The surface our nanobody covers is a patch where helices, loops and strands meet. It offers a tyrosine and a methionine, several histidines, a few small hydrophobic side chains, and backbone open to hydrogen bonding. It belongs to a BolA family transcriptional regulator.

Here is the target: MSMRERIQTALGALEPQHLEVLDESHMHSRGLETHFKAVVVSPLFAGLNAVKRHQKVYATLGELMGQFHALALHTYTPEEWAEQGAAPDSPTCRGGSKHDH

And here is the starting nanobody: EVQLVESGGGLVQPGRSLTLSCAASGFTISGHITGWYRQAPGKQRELVAAIIEGYTHYADSVKGRFTISRDNAKNSIYLQMNSLRPEDTALYYCALLKELRWAIRPEDYDYWGQGTQVTVSS

Computed backbone of the complex, before any changes:
């Protein structure tokens, strides 16, 4: 099981409505499974600022944290994700909306 | 402006202890990864210990002997170094990553102190 898959499996404990884990190691060092990015959309982040959300992710990963070199996090509540997805990327063609709501 | 100032280094005999301090200013370190790195002459800078809320990480060579801690009220991190050995001789640096992410390699960090020398001599 790859490190990406291990991280993705562990983050399931956050009950994510959307979860992406990307291996970005090729941008830093070749083939070493060292650098990752995760987009985590979870209702468990409600009421938490970014620092607290990240603390929850780190606690969920536990000892996995020491088995790779870097993890970049993008954390959202489902409400935040729906709002952001509606603005820039959610439908591929947003028609006259510029960015917003 | 972000500044990191290390202190507490010195010349000690093997088996003794030292405590290093790193005071940060211009940036609140709570929530961000901070750590201690060291560089011996002719060697590359290497991780000693890193800390973020919820997790600490140590290089294998220092596990059980060194303890990293953080005092958010003083905006400072510390390294308690016990059972010092000649191979611990190095310039010790405090480091900070401004981005809210986990990272342990020295090239991932944004800000560095000037370092404090630890010399363990028999």
């Amino acid at each position: 099981m790859s490190m990406r898959e291990r991280i993705q499996t562990a983050l399931g404990a956050l009950e994510p409505q959307h979860l992406e884990v990307l291996d970005e190691s090729h941008m830093h060092s070749r083939g070493l499974e060292t650098h990752f990015k995760a987009v985590v959309v979870s209702p468990l982040f409600a009421g938490l600022n970014a620092v607290k959300r990240h603390q929850k992710v780190y606690a969920t990963l536990g000892e996995l944290m020491g088995q790779f070199h870097a993890l970049a996090l993008h954390t959202y509540t489902p409400e935040e994700w729906a709002e952001q997805g509606a603005a820039p990327d959610s439908p591929t063609c947003r028609g006259g909306s510029k960015h917003d709501h | 402006e972000v500044q990191l100032v290390e202190s507490g280094g010195g010349l000690v005999q093997p088996g003794r202890s030292l405590t290093l301090s790193c005071a940060a200013s211009g940036f609140t370190i709570s929530g961000h990864i901070t750590g201690w790195y060291r560089q011996a002459p002719g060697k590359q800078r290497e991780l000693v210990a890193a800390i973020i809320e919820g997790y600490t990480h140590y290089a294998d060579s220092v596990k059980g002997r060194f303890t990293i801690s953080r005092d958010n009220a003083k905006n400072s991190i510390y390294l308690q170094m016990n059972s010092l050995r000649p191979e611990d001789t190095a310039l010790y640096y405090c480091a900070l990553l401004k981005e809210l992410r986990w990272a342990i390699r020295p090239e991932d960090y944004d800000y560095w102190g000037q370092g404090t020398q630890v010399t363990v001599s028999s």

Every structure here is modelled, and every effect on binding is computed from those models, not measured. Residues are numbered sequentially along each chain, without an antibody numbering scheme.

At the start, the binder's CDR2 lies across target Q55, Y58, M65 and G66. Its CDR3 hydrogen-bonds, backbone to backbone, with target H69 and L71, and also reaches V51, H54 and H35. Each mutant is made from, and compared with, the best design so far, which we'll call the incumbent.

We begin in CDR2 with E53K, at a glutamate that rests against Q55 on a target helix. Predicted binding is far weaker. The mutant has no reliable pose, so although the charge reversal may matter, we have no contacts to show how.

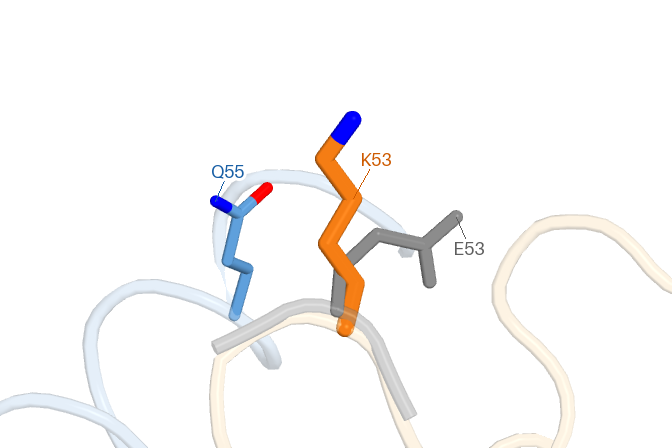
E53K beside target Q55, with the old side chain in gray, the new one in orange and the target in blue. Here and below, any dashes link polar atoms that lie close in one sampled model; the text counts only contacts that most of the models share.

E53L trades that same glutamate, next to target Q55, for an uncharged leucine. This is predicted to impair binding severely, and again the placement is uncertain. Both replacements remove the carboxylate, which suggests that it is useful in the starting design.

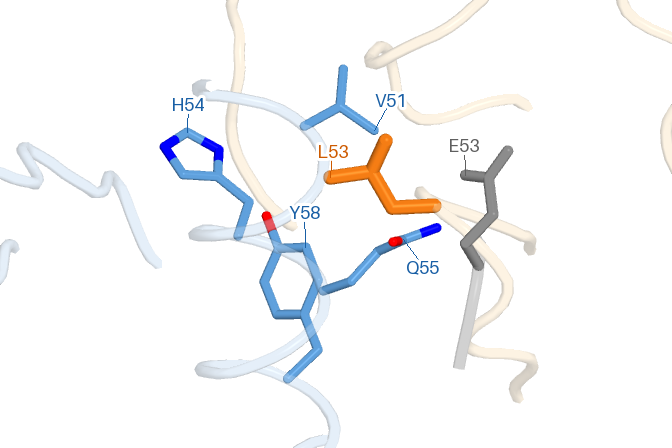
E53L with target V51, H54, Q55 and Y58.

Now we combine E53L with I104R in CDR3. While the glutamate meets target Q55, the isoleucine leans on target H69 and shares a backbone hydrogen bond with it. Predicted binding falls a long way, with no dependable pose. Since E53L alone is already costly, we cannot tell what the arginine does.

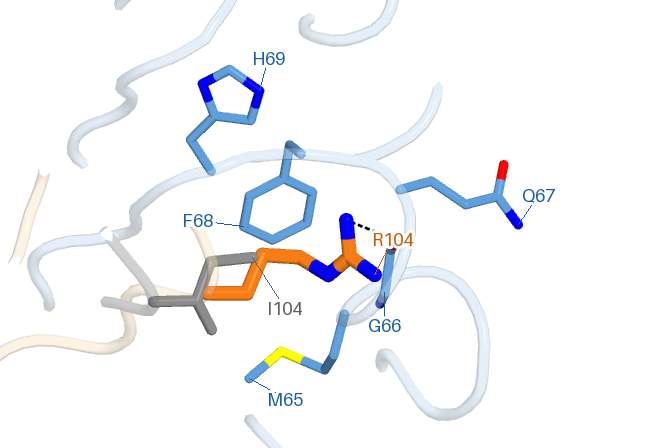
I104R near target M65, G66, F68 and H69.

I104L, on its own, moves the branch point of the side chain lying against target H69. Predicted binding is essentially unchanged, and we keep the starting design. Leucine retains the backbone bond but gives up the close packing with H69, so that packing seems dispensable in this setting.

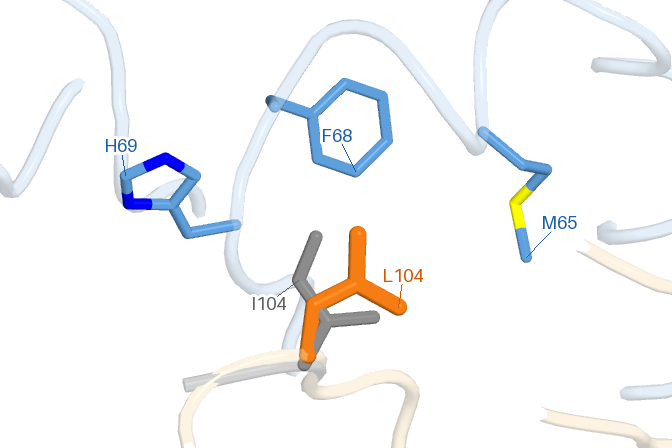
I104L with target M65, F68 and H69.

Back in CDR2, Y55W enlarges a tyrosine that sits on target M65 and hydrogen-bonds to the backbone of G66. The mutation is predicted to impair binding greatly. No convincing pose emerges; perhaps the double ring is too bulky for this spot.

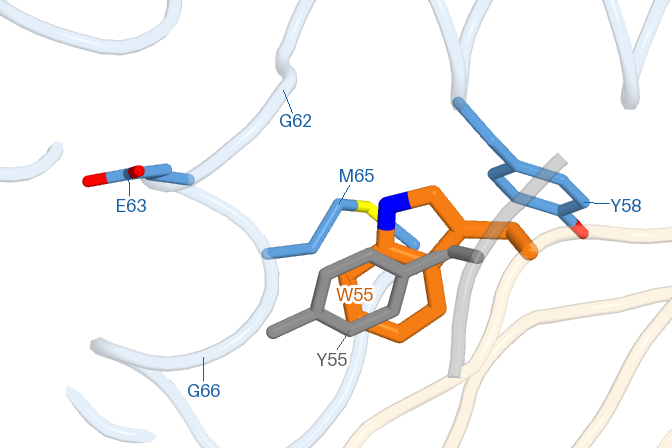
Y55W among target Y58, G62, M65 and G66.

The next mutant pairs E53L, beside target Q55, with R101E, at a CDR3 arginine that only grazes target Y58, A70, L71 and A72. Predicted binding is weaker, and the pose is unresolved. The loss is milder than with E53L alone, which hints that replacing the arginine offsets some of it, though no contacts explain why.

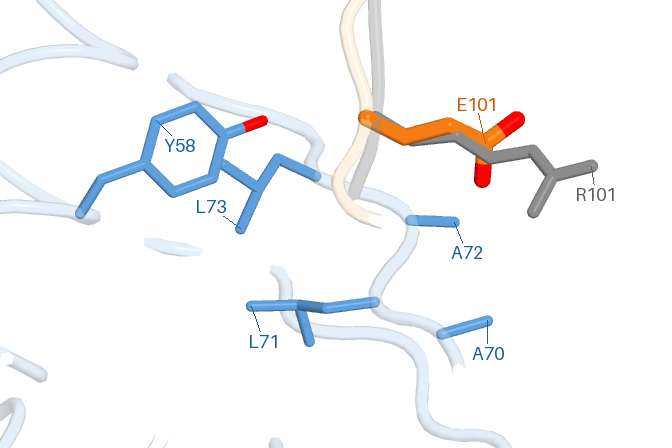
R101E near target Y58, A70, L71 and A72.

I52R puts a long, charged side chain in place of a CDR2 isoleucine that presses against target Y58. Predicted binding is stronger, and this mutant becomes the incumbent. The arginine hydrogen-bonds to Y58. Next door, binder E53 trades its packing against target Q55 for contact with V51 and H54, including a hydrogen bond to the histidine, while binder W102 loses touch with target F68. The gain plausibly comes from giving the tyrosine a polar partner and reseating CDR2 on the helix.

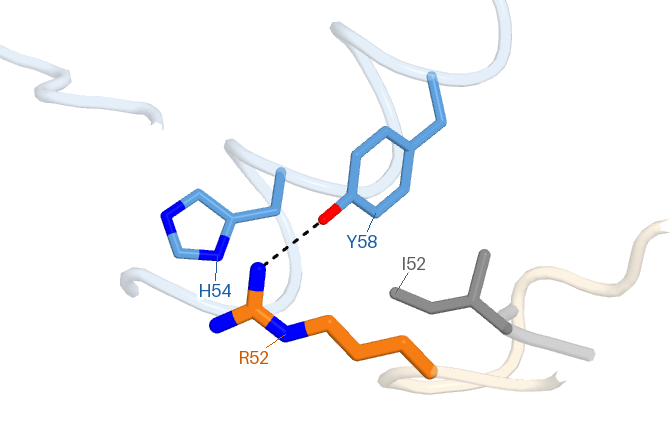
I52R with target H54 and Y58.

With R52 in place, we try A103W, at a CDR3 alanine that just brushes target H69 and A70. The result is much weaker predicted binding, and the nanobody cannot be placed with confidence. This alanine sits between binder W102 and I104, both bonded to the target's backbone, so a large ring may pry that pairing apart.

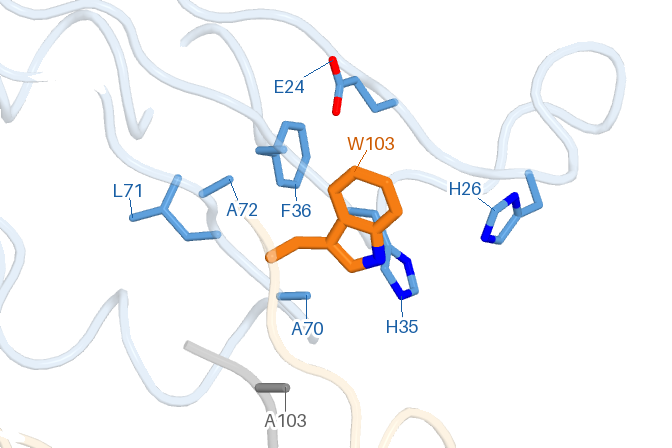
A103W laid onto the incumbent's pose, near target H35, F36, A70, L71 and A72.

R101K keeps the positive charge of an arginine that, in the incumbent, lies against A72 on a target strand. It is predicted to improve binding, and we carry it forward. The lysine contacts target A70 as well as A72. Its slimmer chain probably fits along these small alanines more easily than one ending in a broad guanidinium group.

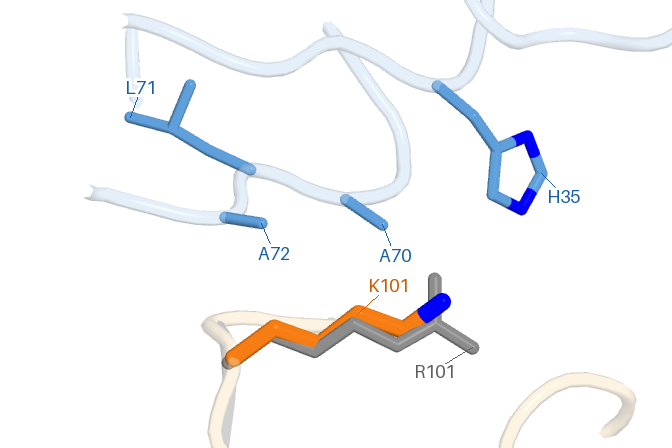
R101K with target H35, A70, L71 and A72.

Y55P replaces the binder tyrosine, now resting on both Y58 and M65 of the target, with proline. Predicted binding drops sharply, and there is no trustworthy pose. Proline removes the aromatic surface and restricts the backbone, and either could unsettle CDR2.

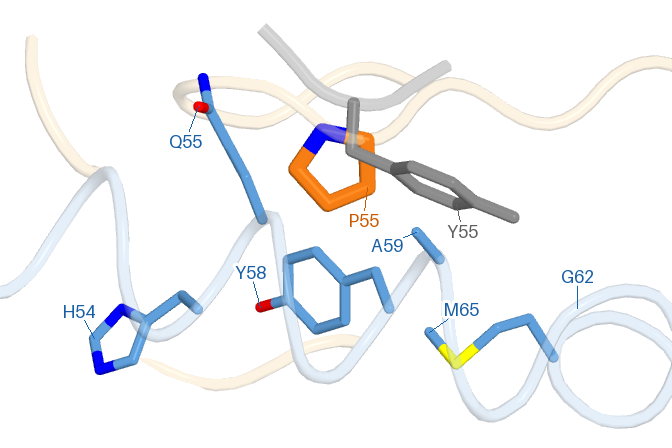
Y55P superimposed on the incumbent's pose, with target Y58, A59, G62 and M65.

Next is I104W. The isoleucine at this stage touches target G66 and H69 and still has its backbone bond to H69. Tryptophan is predicted to impair binding badly. With the complex poorly defined, we can only suppose that the target loop leaves too little room for so large a ring.

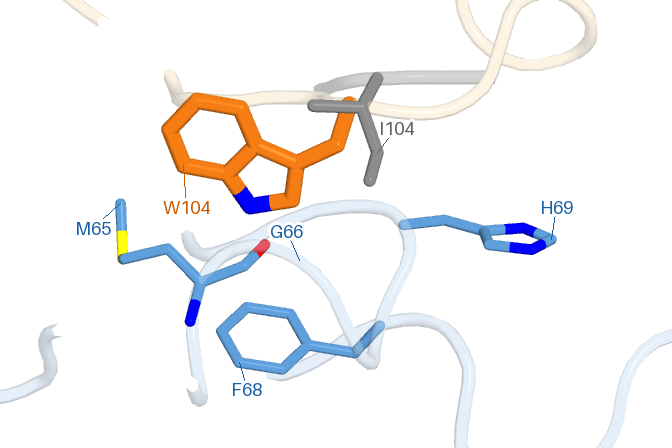
I104W beside target M65, G66, F68 and H69.

Y55E puts a carboxylate where the tyrosine ring meets target Y58 and M65. Here predicted binding is far weaker, and the model gives no firm placement. A likely reason is that a charged group is costly to bury against aromatic and methionine side chains, and replaces little of the ring's packing.

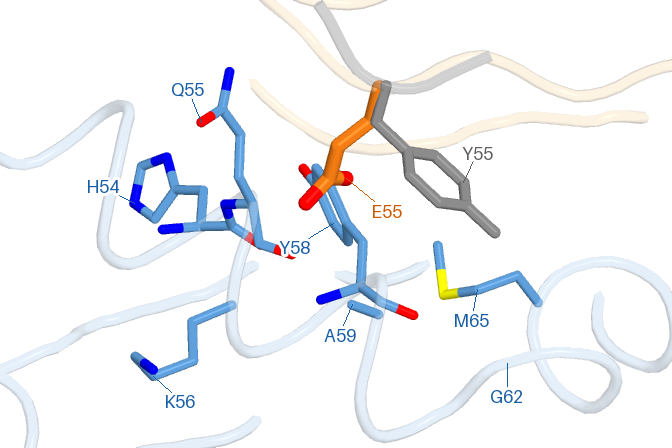
Y55E laid onto the incumbent's pose, near target Q55, Y58, A59, G62 and M65.

Y55F removes the hydroxyl from that same ring on target Y58 and M65. This mutation is predicted to improve binding, so F55 joins R52 and K101 in the incumbent. Phenylalanine keeps the tyrosine's partners, and binder H57 regains a contact with target G66. The tyrosine's original hydrogen bond to G66 is already absent before this change, so we may simply be shedding an unpartnered polar group.

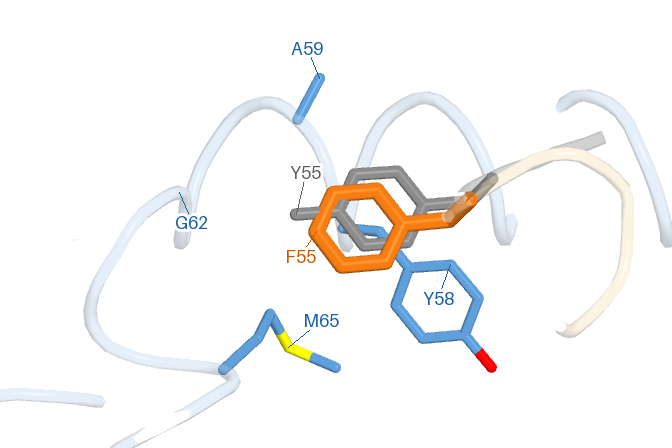
Y55F with target Y58, A59, G62 and M65.

Turning to CDR3, W102M replaces a tryptophan that nestles against target Y58 and M65, hydrogen-bonds to the M65 backbone, and pairs its own backbone with target L71. Predicted binding weakens greatly, leaving no credible pose. Methionine is hydrophobic too, but it lacks the flat face and the ring NH, and this site probably uses both.

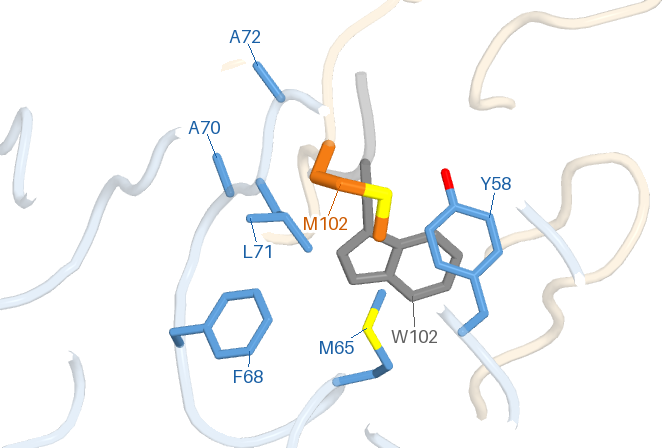
W102M superimposed on the incumbent's pose, among target Y58, M65, F68, A70 and L71.

We now make I104L in the current incumbent, where the isoleucine contacts target G66 and H69. This time predicted binding is much weaker. Leucine keeps G66 and the backbone bond but loses the packing against H69. Elsewhere, binder E53 leaves target H54 for Q55, binder R52 bonds to H54 and leans on Y58, and binder D108 loses its packing against target H35. A swap that is neutral in the starting design appears to disturb this one well beyond the mutated site.

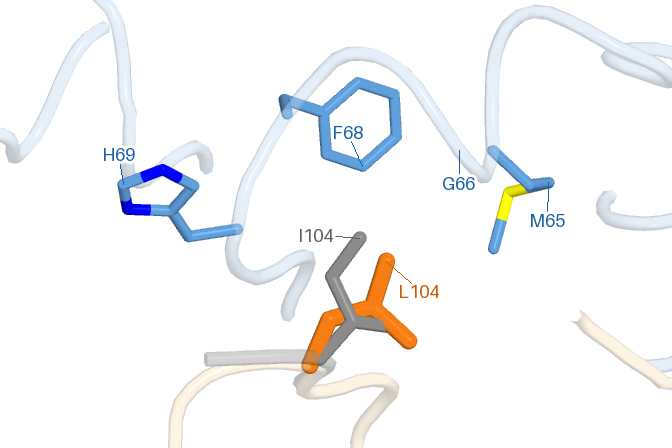
I104L beside target M65, G66, F68 and H69.

R52I restores the original isoleucine in place of the arginine that hydrogen-bonds to target Y58. The reversal is predicted to impair binding heavily. Isoleucine touches Y58 without the bond, and the pose shifts: binder E53 falls back from target V51 and H54 to Q55, and binder W102 meets target F68 again. This mirrors I52R, supporting the idea that the arginine sets how CDR2 sits.

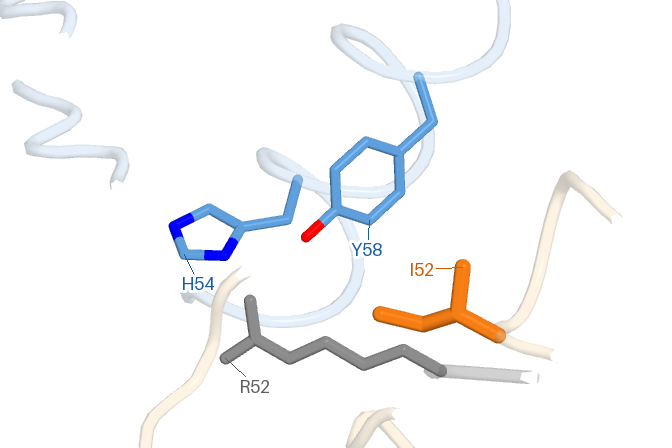
R52I with target H54 and Y58.

R52V offers target Y58 a small, branched side chain instead of the hydrogen-bonding arginine. Predicted binding comes out far weaker. Valine makes only nonpolar contact with Y58, while binder E53 loses target H54 and binder D108 no longer fits against target H35. Hydrophobic contact alone, it seems, cannot stand in for the arginine's reach and polarity.

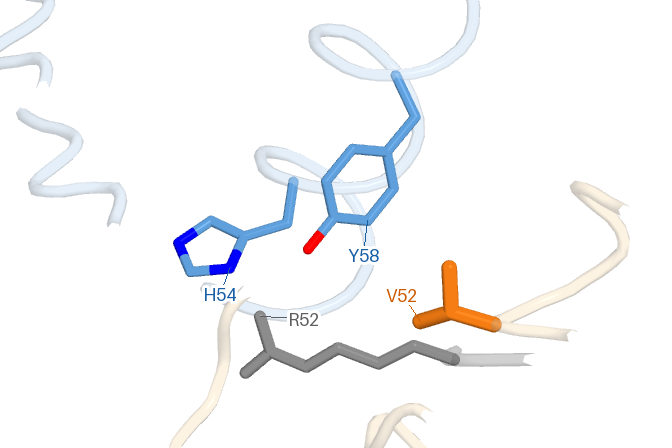
R52V next to target H54 and Y58.

G54L adds a side chain to a CDR2 glycine that only skims target Q55. We see a large loss in predicted binding. The leucine hardly engages Q55 either, and its neighbour E53 loses both its hold on target H54 and its backbone hydrogen bond to Q55. Binder R52 picks up a bond to H54 and packing against Y58, evidently without compensating. Glycine may allow a loop shape that leucine disfavors.

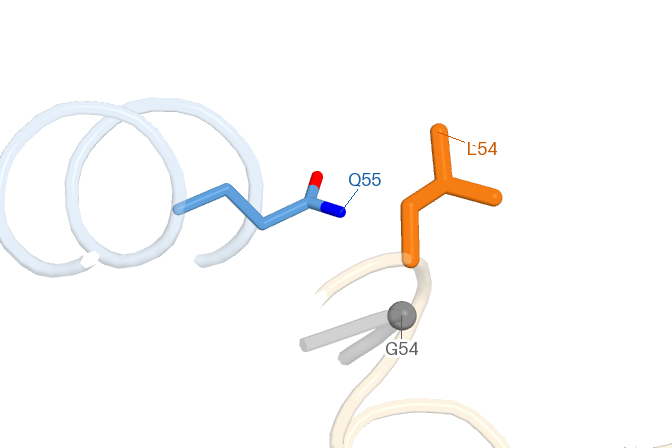
G54L beside target Q55.

Now consider E53L together with D108L. The glutamate contacts target V51 and H54, hydrogen-bonds to H54, and bonds through its backbone to Q55; the aspartate, in CDR3, touches and hydrogen-bonds to target H35. The pair is predicted to improve binding, and both mutations are kept. L53 gives up the H54 hydrogen bond but preserves the other contacts, and L108 lies against target H69. Binder F55 also reaches target G62, and binder I104 reaches F68. Broader nonpolar packing may outweigh the lost bonds, but neither mutation is tested alone in this background, so neither gets the credit.

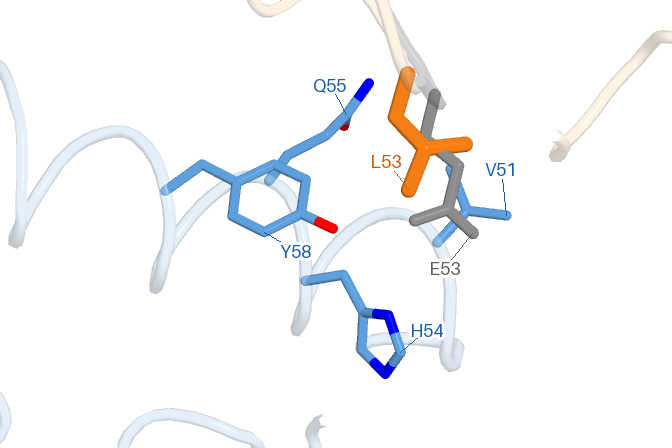
E53L among target V51, H54, Q55 and Y58.

That mutant is the best of the series. It carries I52R, E53L, Y55F, R101K and D108L, its interface is modelled with confidence, and its predicted binding is far stronger than the starting design's.

Its sequence is: EVQLVESGGGLVQPGRSLTLSCAASGFTISGHITGWYRQAPGKQRELVAAIRLGFTHYADSVKGRFTISRDNAKNSIYLQMNSLRPEDTALYYCALLKELKWAIRPELYDYWGQGTQVTVSS

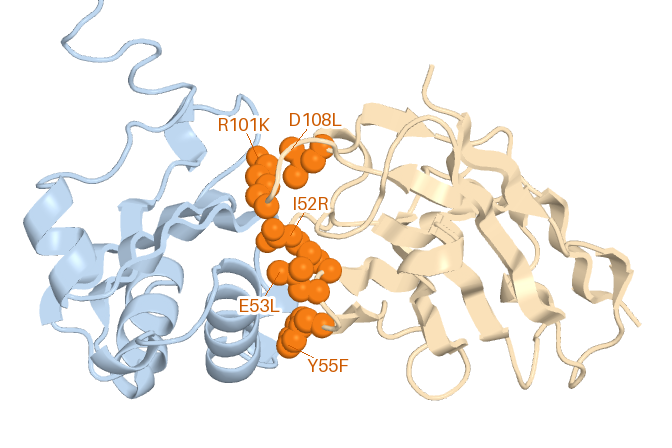
The final complex, with the target in pale blue, the binder in pale orange and the side chains that differ from the start as orange spheres.

So what does this target want from a binder? The predictions favor aromatic side chains around target Y58 and M65: tryptophan at binder position 102, which also bonds to the target's backbone, and phenylalanine at 55, ahead of tyrosine. They favor arginine at 52 as a hydrogen-bonding partner for Y58. Along CDR3, they favor backbone pairing from 102 and 104 to target L71 and H69, with isoleucine at 104 against the target loop and a slender lysine at 101 beside target A72. Leucine at 53, against target V51 and H54, is favored only in the design that also has leucine at 108 and the other retained mutations; in the starting design, glutamate does far better.

The predictions argue against short hydrophobic residues at binder position 52, lysine at 53, tryptophan, proline or glutamate at 55, and methionine at 102. At 104 they disfavor tryptophan and, in the improved interface, even leucine. And they favor leaving binder G54 and A103 small: these residues make almost no contact themselves, but each sits between residues that carry the interface.